# A nanobody against a bacterial DUF4911 domain-containing protein

The binder covers a patch of helix and adjoining loops on its target, a bacterial DUF4911 domain-containing protein. The patch mixes acidic side chains with tyrosines, a methionine and small hydrophobic residues.

Target: MYYLFYKVHNKDIAMIKFLIEAYENMMDISTIDRNLPKIQISCAKDYLDDCKAIIADLQTRFEMIKLDEPHDRSQGNY

Starting nanobody: QVQLQESGGGLVQPGGSLRLSCSASGSSISNYIMGWYRQALGKQRELVANIFTRGKTVYIDSVKGRFTISRDNAKNMVYLQMNSLKPEDTAVYFCNALAIDSGYGYTPLNYWGQGTQVTVSS

Predicted complex (target, then binder):
């Protein structure tokens, strides 16, 4: 499982979640800091490039600023 | 530079079946997420199904168990088998190809066909 983090606008969170949740078996999304706000998108291990393509397409419609993640990138997430 | 052409639409009675085809030219579809979307009159275009580069499929709830997406990379074709059709399935159906441009690694490549009409009429 791979994790990607983005800063987004509050007004876009609901639509971004709706669109990502269509891929329930491939991708998942969580709001992890409501004040920034910051979202986490999880991607299935074998489909990272496909997930990146979906996210890149979303970035043409919404401002989604990629954030640095904690240093445990080589491990599964908690 | 992928050009997509849909075919197989038409008029069908409720409960009937149709098979849509999407012919791709210009480039191989093997590295693309392929998809079918639909747009009913007066509505926004919506996802129906995706088939990922490694063959995993995703469907919206309203079509699960009735529709099947498939791909034939050797023939550069994508299909949508639609069974148990309902009047609410009436829409223009569009083929879509999505990938990241390997030249820049982060730019989406997003191509659409012109669509084929499906009408389910009682």
């Amino acid at each position: 499982m791979y994790y990607l983090f983005y800063k987004v606008h509050n007004k876009d969170i609901a639509m971004i979640k709706f669109l990502i949740e269509a891929y329930e078996n491939m991708m998942d999304i969580s709001t992890i800091d409501r004040n920034l706000p910051k979202i986490q998108i999880s991607c299935a291990k074998d489909y990272l490039d496909d997930c990146k393509a979906i996210i890149a397409d979303l970035q043409t419609r919404f401002e989604m600023i990629k954030l640095d993640e904690p240093h445990d990138r080589s491990q599964g997430n908690y | 530079q992928v050009q997509l052409q849909e075919s197989g639409g038409g008029l069908v009675q409720p409960g009937g079946s149709l098979r849509l085809s999407c012919s791709a030219s210009g480039s191989s579809i093997s590295n693309y997420i392929m998809g079918w979307y639909r747009q009913a009159l007066g509505k926004q275009r919506e996802l129906v199904a995706n088939i990922f580069t490694r063959g995993k499929t995703v469907y919206i709830d309203s079509v699960k168990g009735r529709f099947t997406i498939s791909r034939d990379n050797a023939k550069n074709m994508v299909y949508l088998q639609m069974n148990s059709l309902k009047p609410e399935d009436t829409a223009v159906y569009f083929c879509n190809a999505l990938a990241i441009d390997s030249g820049y690694g982060y730019t989406p490549l997003n191509y659409w066909g012109q669509g084929t009409q499906v009408t389910v009429s009682s």

All structures and outcomes here are computed, not measured. Numbering runs sequentially along each chain rather than by an antibody scheme. Every mutation is in the binder, and each trial modifies and is compared with the incumbent, the best design so far.

## Trial 1: lysine in place of Arg54, glycine in place of Tyr106

How does binding shift, if at all?

Prediction: It shifts upward, and this variant becomes the incumbent. In CDR2, Lys54 still rests on target Tyr47 but gives up arginine's salt bridge to target Asp46. CDR3 position 106 only grazes target Ala56 either way. These contacts do not explain the gain.

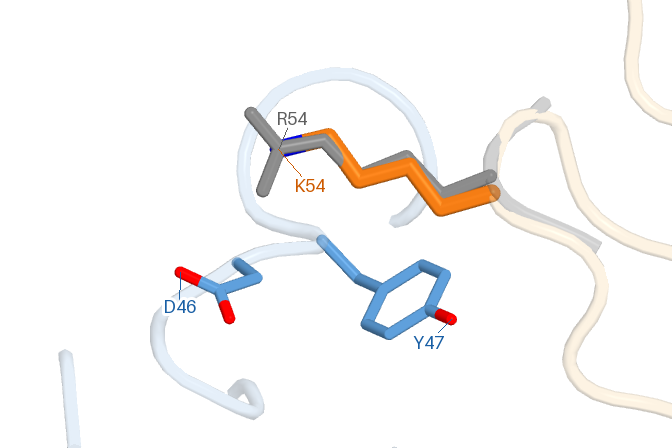
Lysine in place of Arg54 near target Asp46 and Tyr47, with the old side chain gray, the new orange and target residues blue. In every panel, a dashed line is a polar contact in that particular model; some don't hold up in repeat predictions, and the text doesn't count them.

## Trial 2: valine in place of Ile33, serine in place of Lys56, leucine in place of Ile100

How do these mutations alter the interaction?

Prediction: It is essentially unaltered, so the incumbent stays. The shorter Val33 in CDR1 loses target Ile54, and Leu100 loses target Ala56. Ser56 trades lysine's reach to target Asn25 and Met26 for a side-chain hydrogen bond to target Tyr47, which may offset the lost packing.

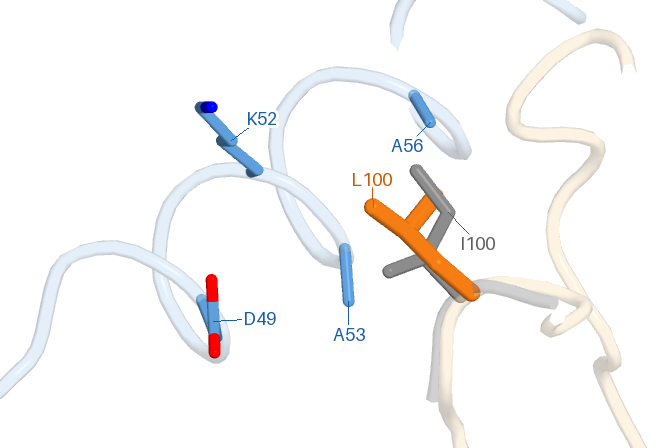
Leucine in place of Ile100, beside target Asp49, Lys52, Ala53 and Ala56.

## Trial 3: asparagine in place of Lys54, valine in place of Lys56

Would this pair make binding worse or better?

Prediction: Far worse, with no reliable docking. Both lysines lie against target Tyr47 in the incumbent. Removing two positive charges beside an acidic surface may be costly, as may valine's branching.

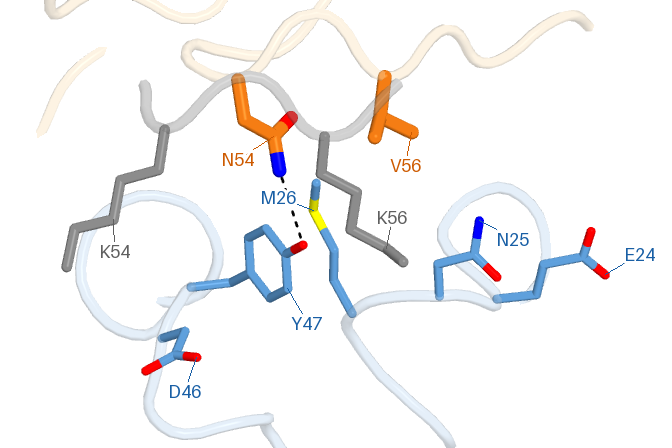
Asparagine in place of Lys54 and valine in place of Lys56, near target Met26, Asp46 and Tyr47.

## Trial 4: valine in place of Ile33, serine in place of Lys56, valine in place of Thr107

Does binding shift with this variant?

Prediction: Not appreciably, and the incumbent remains. Val33 again loses target Ile54, while Ser56 again hydrogen-bonds through its side chain to target Tyr47. Neither residue at 107 makes steady contact.

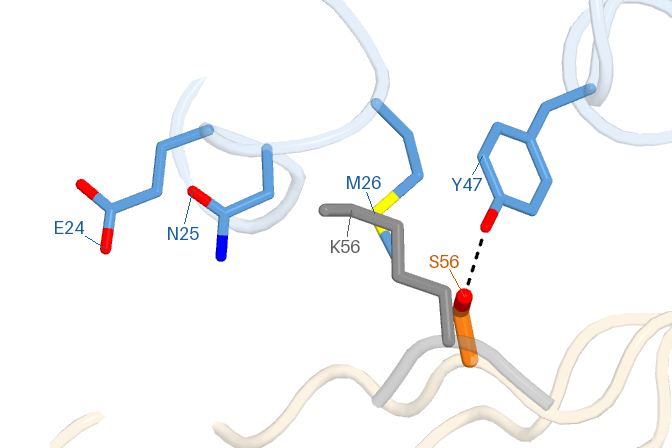
Serine in place of Lys56, among target Glu24, Asn25, Met26 and Tyr47.

## Trial 5: phenylalanine in place of Asn50, arginine in place of Thr53, aspartate in place of Tyr104

What happens to the interaction?

Prediction: It is greatly diminished, and the model cannot place the binder confidently. The incumbent's Asn50 hydrogen-bonds to target Tyr23, and its Thr53 holds target Asp50 through both backbone and side chain. Bulky replacements may crowd these sites, despite arginine's complementary charge. Tyr104 has no stable contact to lose.

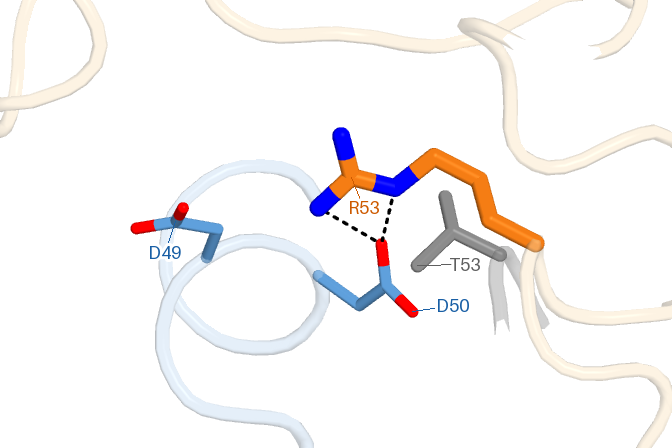
Arginine in place of Thr53, beside target Asp49 and Asp50.

## Trial 6: leucine in place of Ile100, proline in place of Gly105, alanine in place of Pro108

Would these CDR3 mutations help or hurt binding?

Prediction: They help, and are carried forward. Leu100 keeps target Lys52 and Ala53, exchanging target Ala56 for Asp49. Ala108 preserves proline's contacts with target Ala56 and Asp57. Pro105 makes no steady contact but might stiffen the loop. No one mutation can be credited.

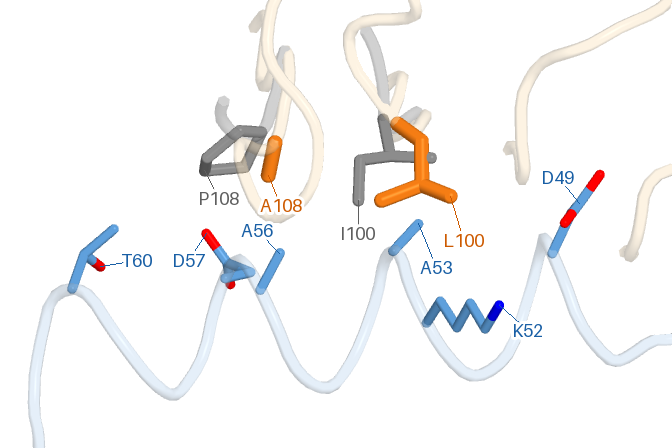
Leucine in place of Ile100 and alanine in place of Pro108, along target Asp49, Lys52, Ala53, Ala56 and Asp57.

## Trial 7: methionine in place of Ile33, tyrosine in place of Phe52, glycine in place of Asn110

Which way does binding shift, if either?

Prediction: Sharply downward, leaving no dependable complex. The incumbent's Phe52 nestles among target Tyr23, Met26, Tyr47, Asp50 and Ile54, where an added hydroxyl may not fit. Glycine cannot supply Asn110's hydrogen bond to target Asp57, and methionine reshapes a side chain touching target Asp50 and Ile54.

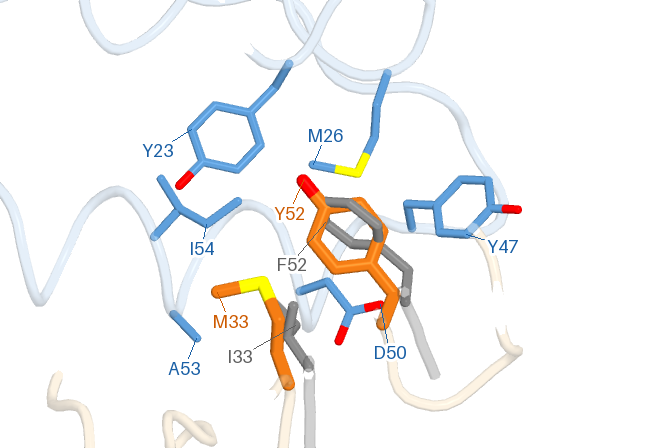
Tyrosine in place of Phe52 and methionine in place of Ile33, near target Tyr23, Met26, Tyr47, Asp50 and Ile54.

## Trial 8: valine in place of Ile33, serine in place of Asn50, serine in place of Lys56

How is the interaction affected?

Prediction: It is enhanced, and this design becomes the incumbent. Val33 loses target Ile54, while Ser56 gives up target Asn25 and adds a hydrogen bond to target Tyr47. Position 50 only brushes target Tyr23 before and after, but binder Tyr37 now hydrogen-bonds to that tyrosine and binder Val58 reaches target Met26. Since Val33 and Ser56 appear in two neutral trials, the small Ser50 may let the surfaces settle closer, though CDR3 has also changed since then.

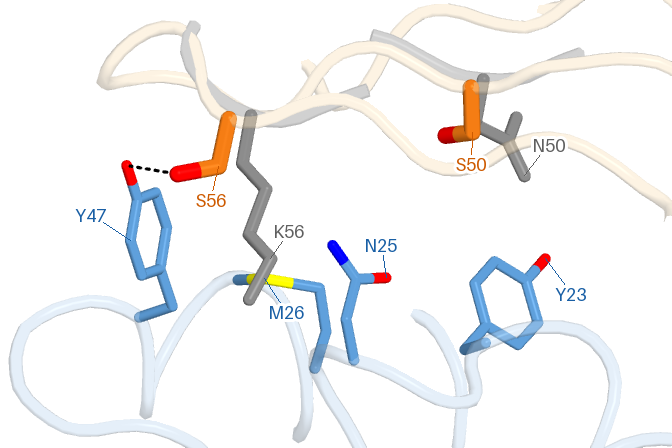
Serine in place of both Asn50 and Lys56, near target Tyr23, Asn25, Met26 and Tyr47.

## Trial 9: isoleucine in place of Thr53, threonine in place of Ser56, alanine in place of Tyr59

Would this variant bind worse or better?

Prediction: Far worse, with no convincing binding mode. Isoleucine lacks the hydroxyl that Thr53 offers target Asp50, a plausible cause. Thr56 adds a branch beside target Tyr47, while Tyr59 has only a glancing contact with target Glu24 to lose.

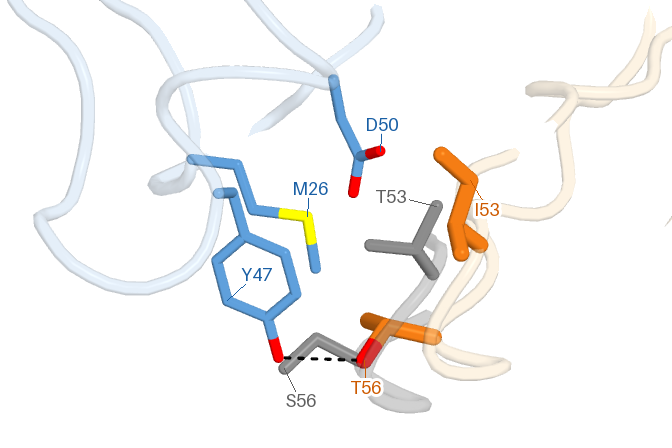
Isoleucine in place of Thr53 and threonine in place of Ser56, near target Met26, Tyr47 and Asp50.

## Trial 10: asparagine in place of Thr53, tyrosine in place of Gly55, proline in place of Leu98

How does binding shift here, if at all?

Prediction: Steeply downward, and docking becomes uncertain. The incumbent's Leu98 lies against target Ala53, Ile54 and Asp57; proline shortens that reach and constrains the backbone. Asparagine may miss threonine's bonding geometry at target Asp50, and tyrosine adds bulk where glycine skims target Tyr47.

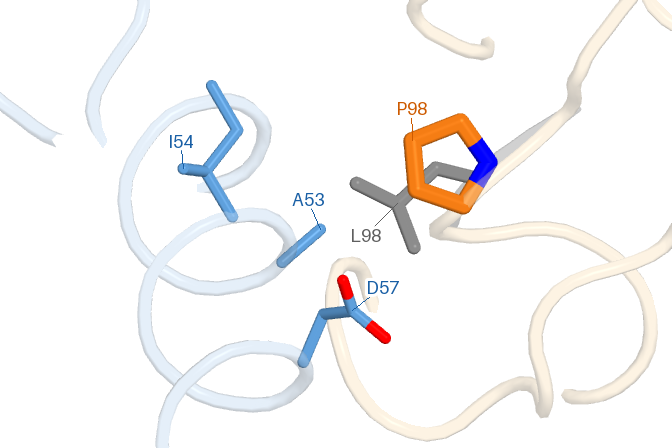
Proline in place of Leu98, laid onto the earlier design's pose beside target Ala53, Ile54 and Asp57.

## Trial 11: aspartate in place of Ser50, serine in place of Thr53, asparagine in place of Thr107

What do these mutations do to the interaction?

Prediction: They greatly diminish it. Ser53 keeps both hydrogen bonds to target Asp50 but loses threonine's packing. The binder's new aspartate bonds to target Tyr23, while binder Tyr37 loses its bond there and other CDR2 contacts slip. Negative charge may suit this acidic surface poorly. Position 107 remains peripheral.

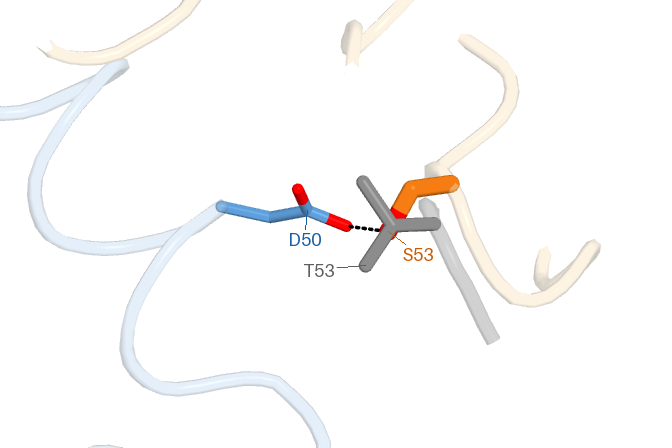
Serine in place of Thr53, beside target Asp50.

## Trial 12: asparagine in place of Ser50, threonine in place of Leu98, valine in place of Leu100

Would binding be better or worse?

Prediction: Far worse, without a trustworthy pose. Asn50 occurs in earlier incumbents, so suspicion falls on shortening the two leucines, which together cover the target helix from Asp49 to Asp57.

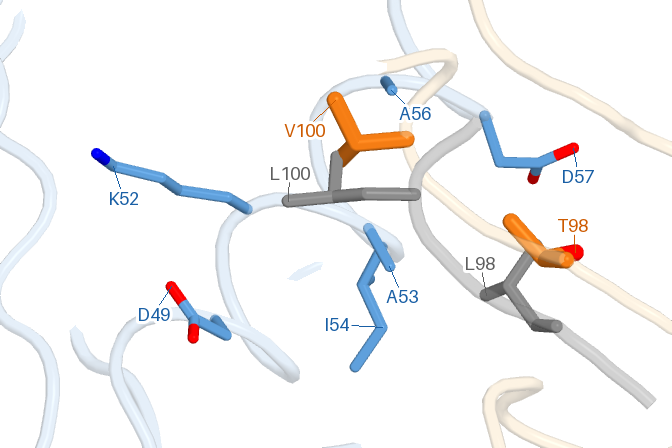
Threonine in place of Leu98 and valine in place of Leu100, along target Asp49, Lys52, Ala53, Ile54 and Asp57.

## Trial 13: lysine in place of Val33, lysine in place of Ser56

Does this pair shift binding?

Prediction: Not appreciably, so the incumbent stands. Lys33 touches target Ile54 rather than Asp50. Lys56 still leans on target Met26 and Tyr47 but loses serine's hydrogen bonds. Added positive charge may compensate.

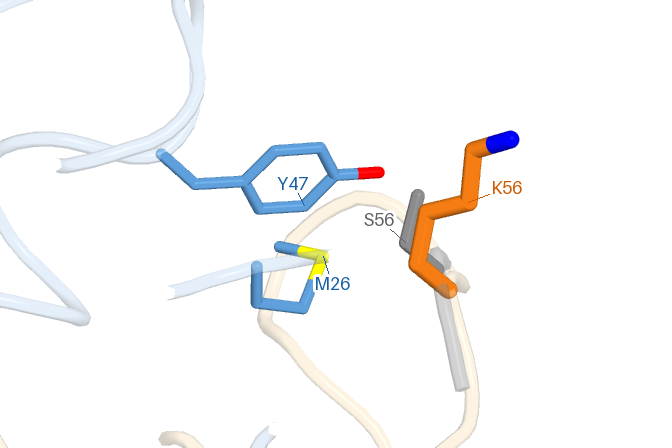
Lysine in place of Ser56, beside target Met26 and Tyr47.

## Trial 14: tryptophan in place of Phe52, glutamate in place of Gly55, aspartate in place of Thr57

How does the interaction respond?

Prediction: It is greatly diminished, and no confident complex emerges. Tryptophan may overfill the site Phe52 occupies. Two acids also arrive on an acidic surface, where Gly55 skims target Tyr47 and the Thr57 backbone bonds to target Asn25.

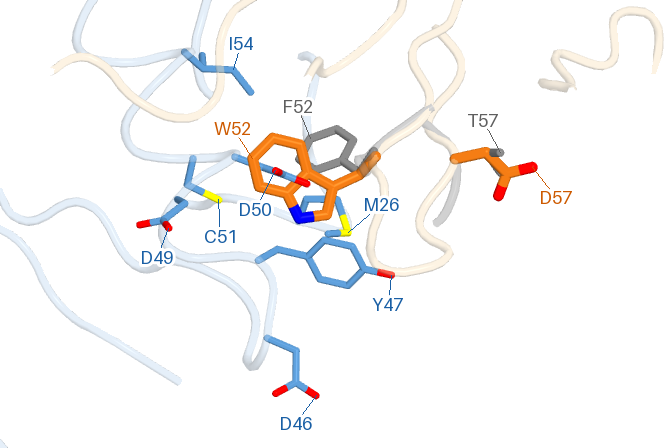
Tryptophan in place of Phe52 and aspartate in place of Thr57, laid onto the earlier design's pose near target Met26, Asp46, Tyr47, Asp50 and Ile54.

## Trial 15: threonine in place of Ser56, threonine in place of Asn110

Would two threonines make binding worse or better?

Prediction: Worse. Thr110 retains a hydrogen bond to target Asp57. Thr56 keeps the side-chain bond to target Tyr47 but loses the backbone one, and binder Val58 leaves target Met26. The extra methyl at 56 may nudge CDR2 aside.

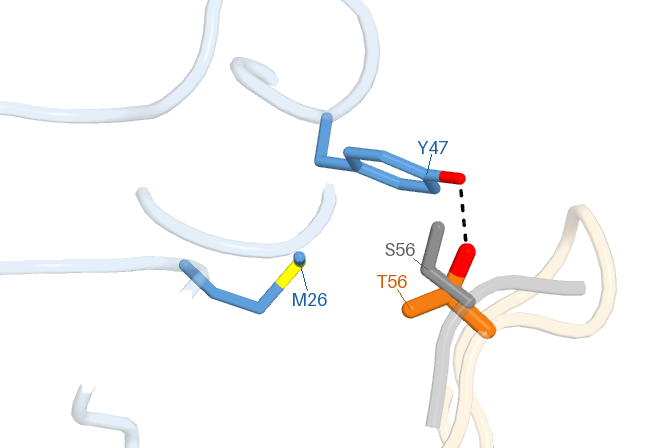
Threonine in place of Ser56, beside target Met26 and Tyr47.

## Trial 16: arginine in place of Ser56, aspartate in place of Leu98

Is there a shift in binding?

Prediction: A large one downward, with no secure placement. Aspartate replaces a hydrophobic contact with negative charge beside target Asp57. Because position 56 tolerates lysine, Asp98 seems the likelier cause, although arginine could crowd target Met26 and Tyr47.

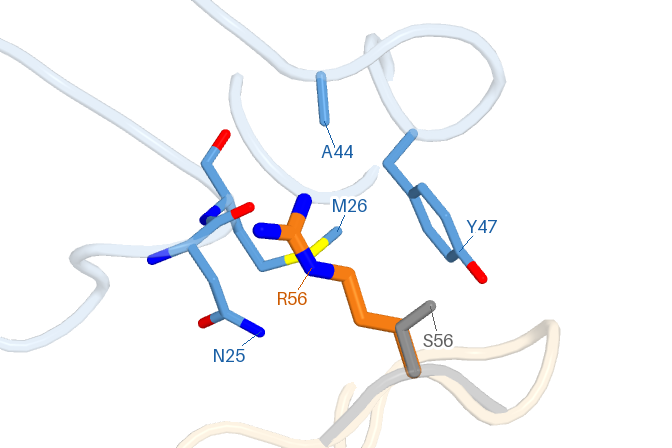
Arginine in place of Ser56, laid onto the earlier design's pose near target Asn25, Met26, Ala44 and Tyr47.

## Trial 17: leucine in place of Val33, tryptophan in place of Tyr59, leucine in place of Asn110

How do these mutations change the interaction?

Prediction: It is greatly diminished. Leu33 adds contact with target Ile54, but Leu110 cannot replace asparagine's hydrogen bond to target Asp57, which may matter more. Trp59 makes no steady contact, and CDR2 loses a backbone bond to target Tyr47 and packing against target Met26.

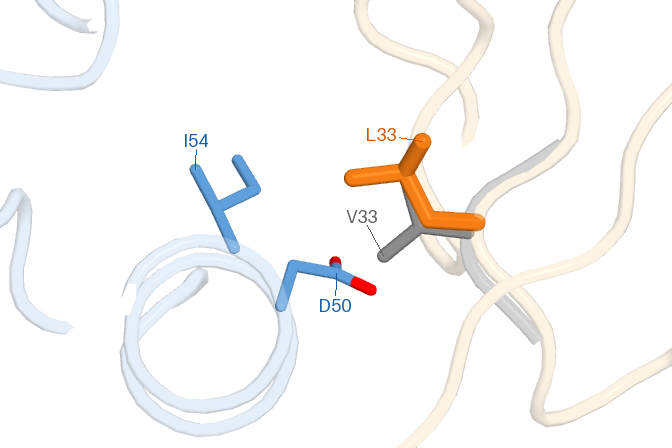
Leucine in place of Val33, beside target Asp50 and Ile54.

## What the predictions favor

The best design comes from trial 8 and retains the mutations of trials 1 and 6. It has a confidently modelled interface and is predicted to bind far better than the start.

Final nanobody: QVQLQESGGGLVQPGGSLRLSCSASGSSISNYVMGWYRQALGKQRELVASIFTKGSTVYIDSVKGRFTISRDNAKNMVYLQMNSLKPEDTAVYFCNALALDSGYPGTALNYWGQGTQVTVSS

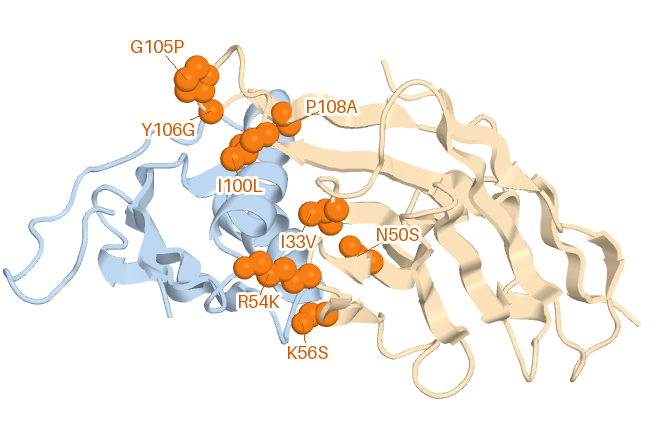
The final complex, with the target pale blue, the binder pale orange and side chains that differ from the start as orange spheres.

Because mutations come in groups, preferences at single positions are inferences. In the binder's CDR2, the predictions favor phenylalanine at 52 among the target's tyrosines and methionine, and threonine at 53 to both bond with and pack against target Asp50. A small serine at 50 accompanies binder Tyr37's bond to target Tyr23. Lysine at 54 and serine or lysine at 56 suit target Tyr47.

In CDR3, they favor leucines at 98 and 100 along the target helix, and asparagine at 110 to bond with target Asp57. Binder position 33 is more forgiving, accepting isoleucine, valine or lysine.

They argue against enlarging the ring at 52, replacing Thr53, shortening Leu98, branching the side chain at 56, and adding acids opposite this already acidic surface.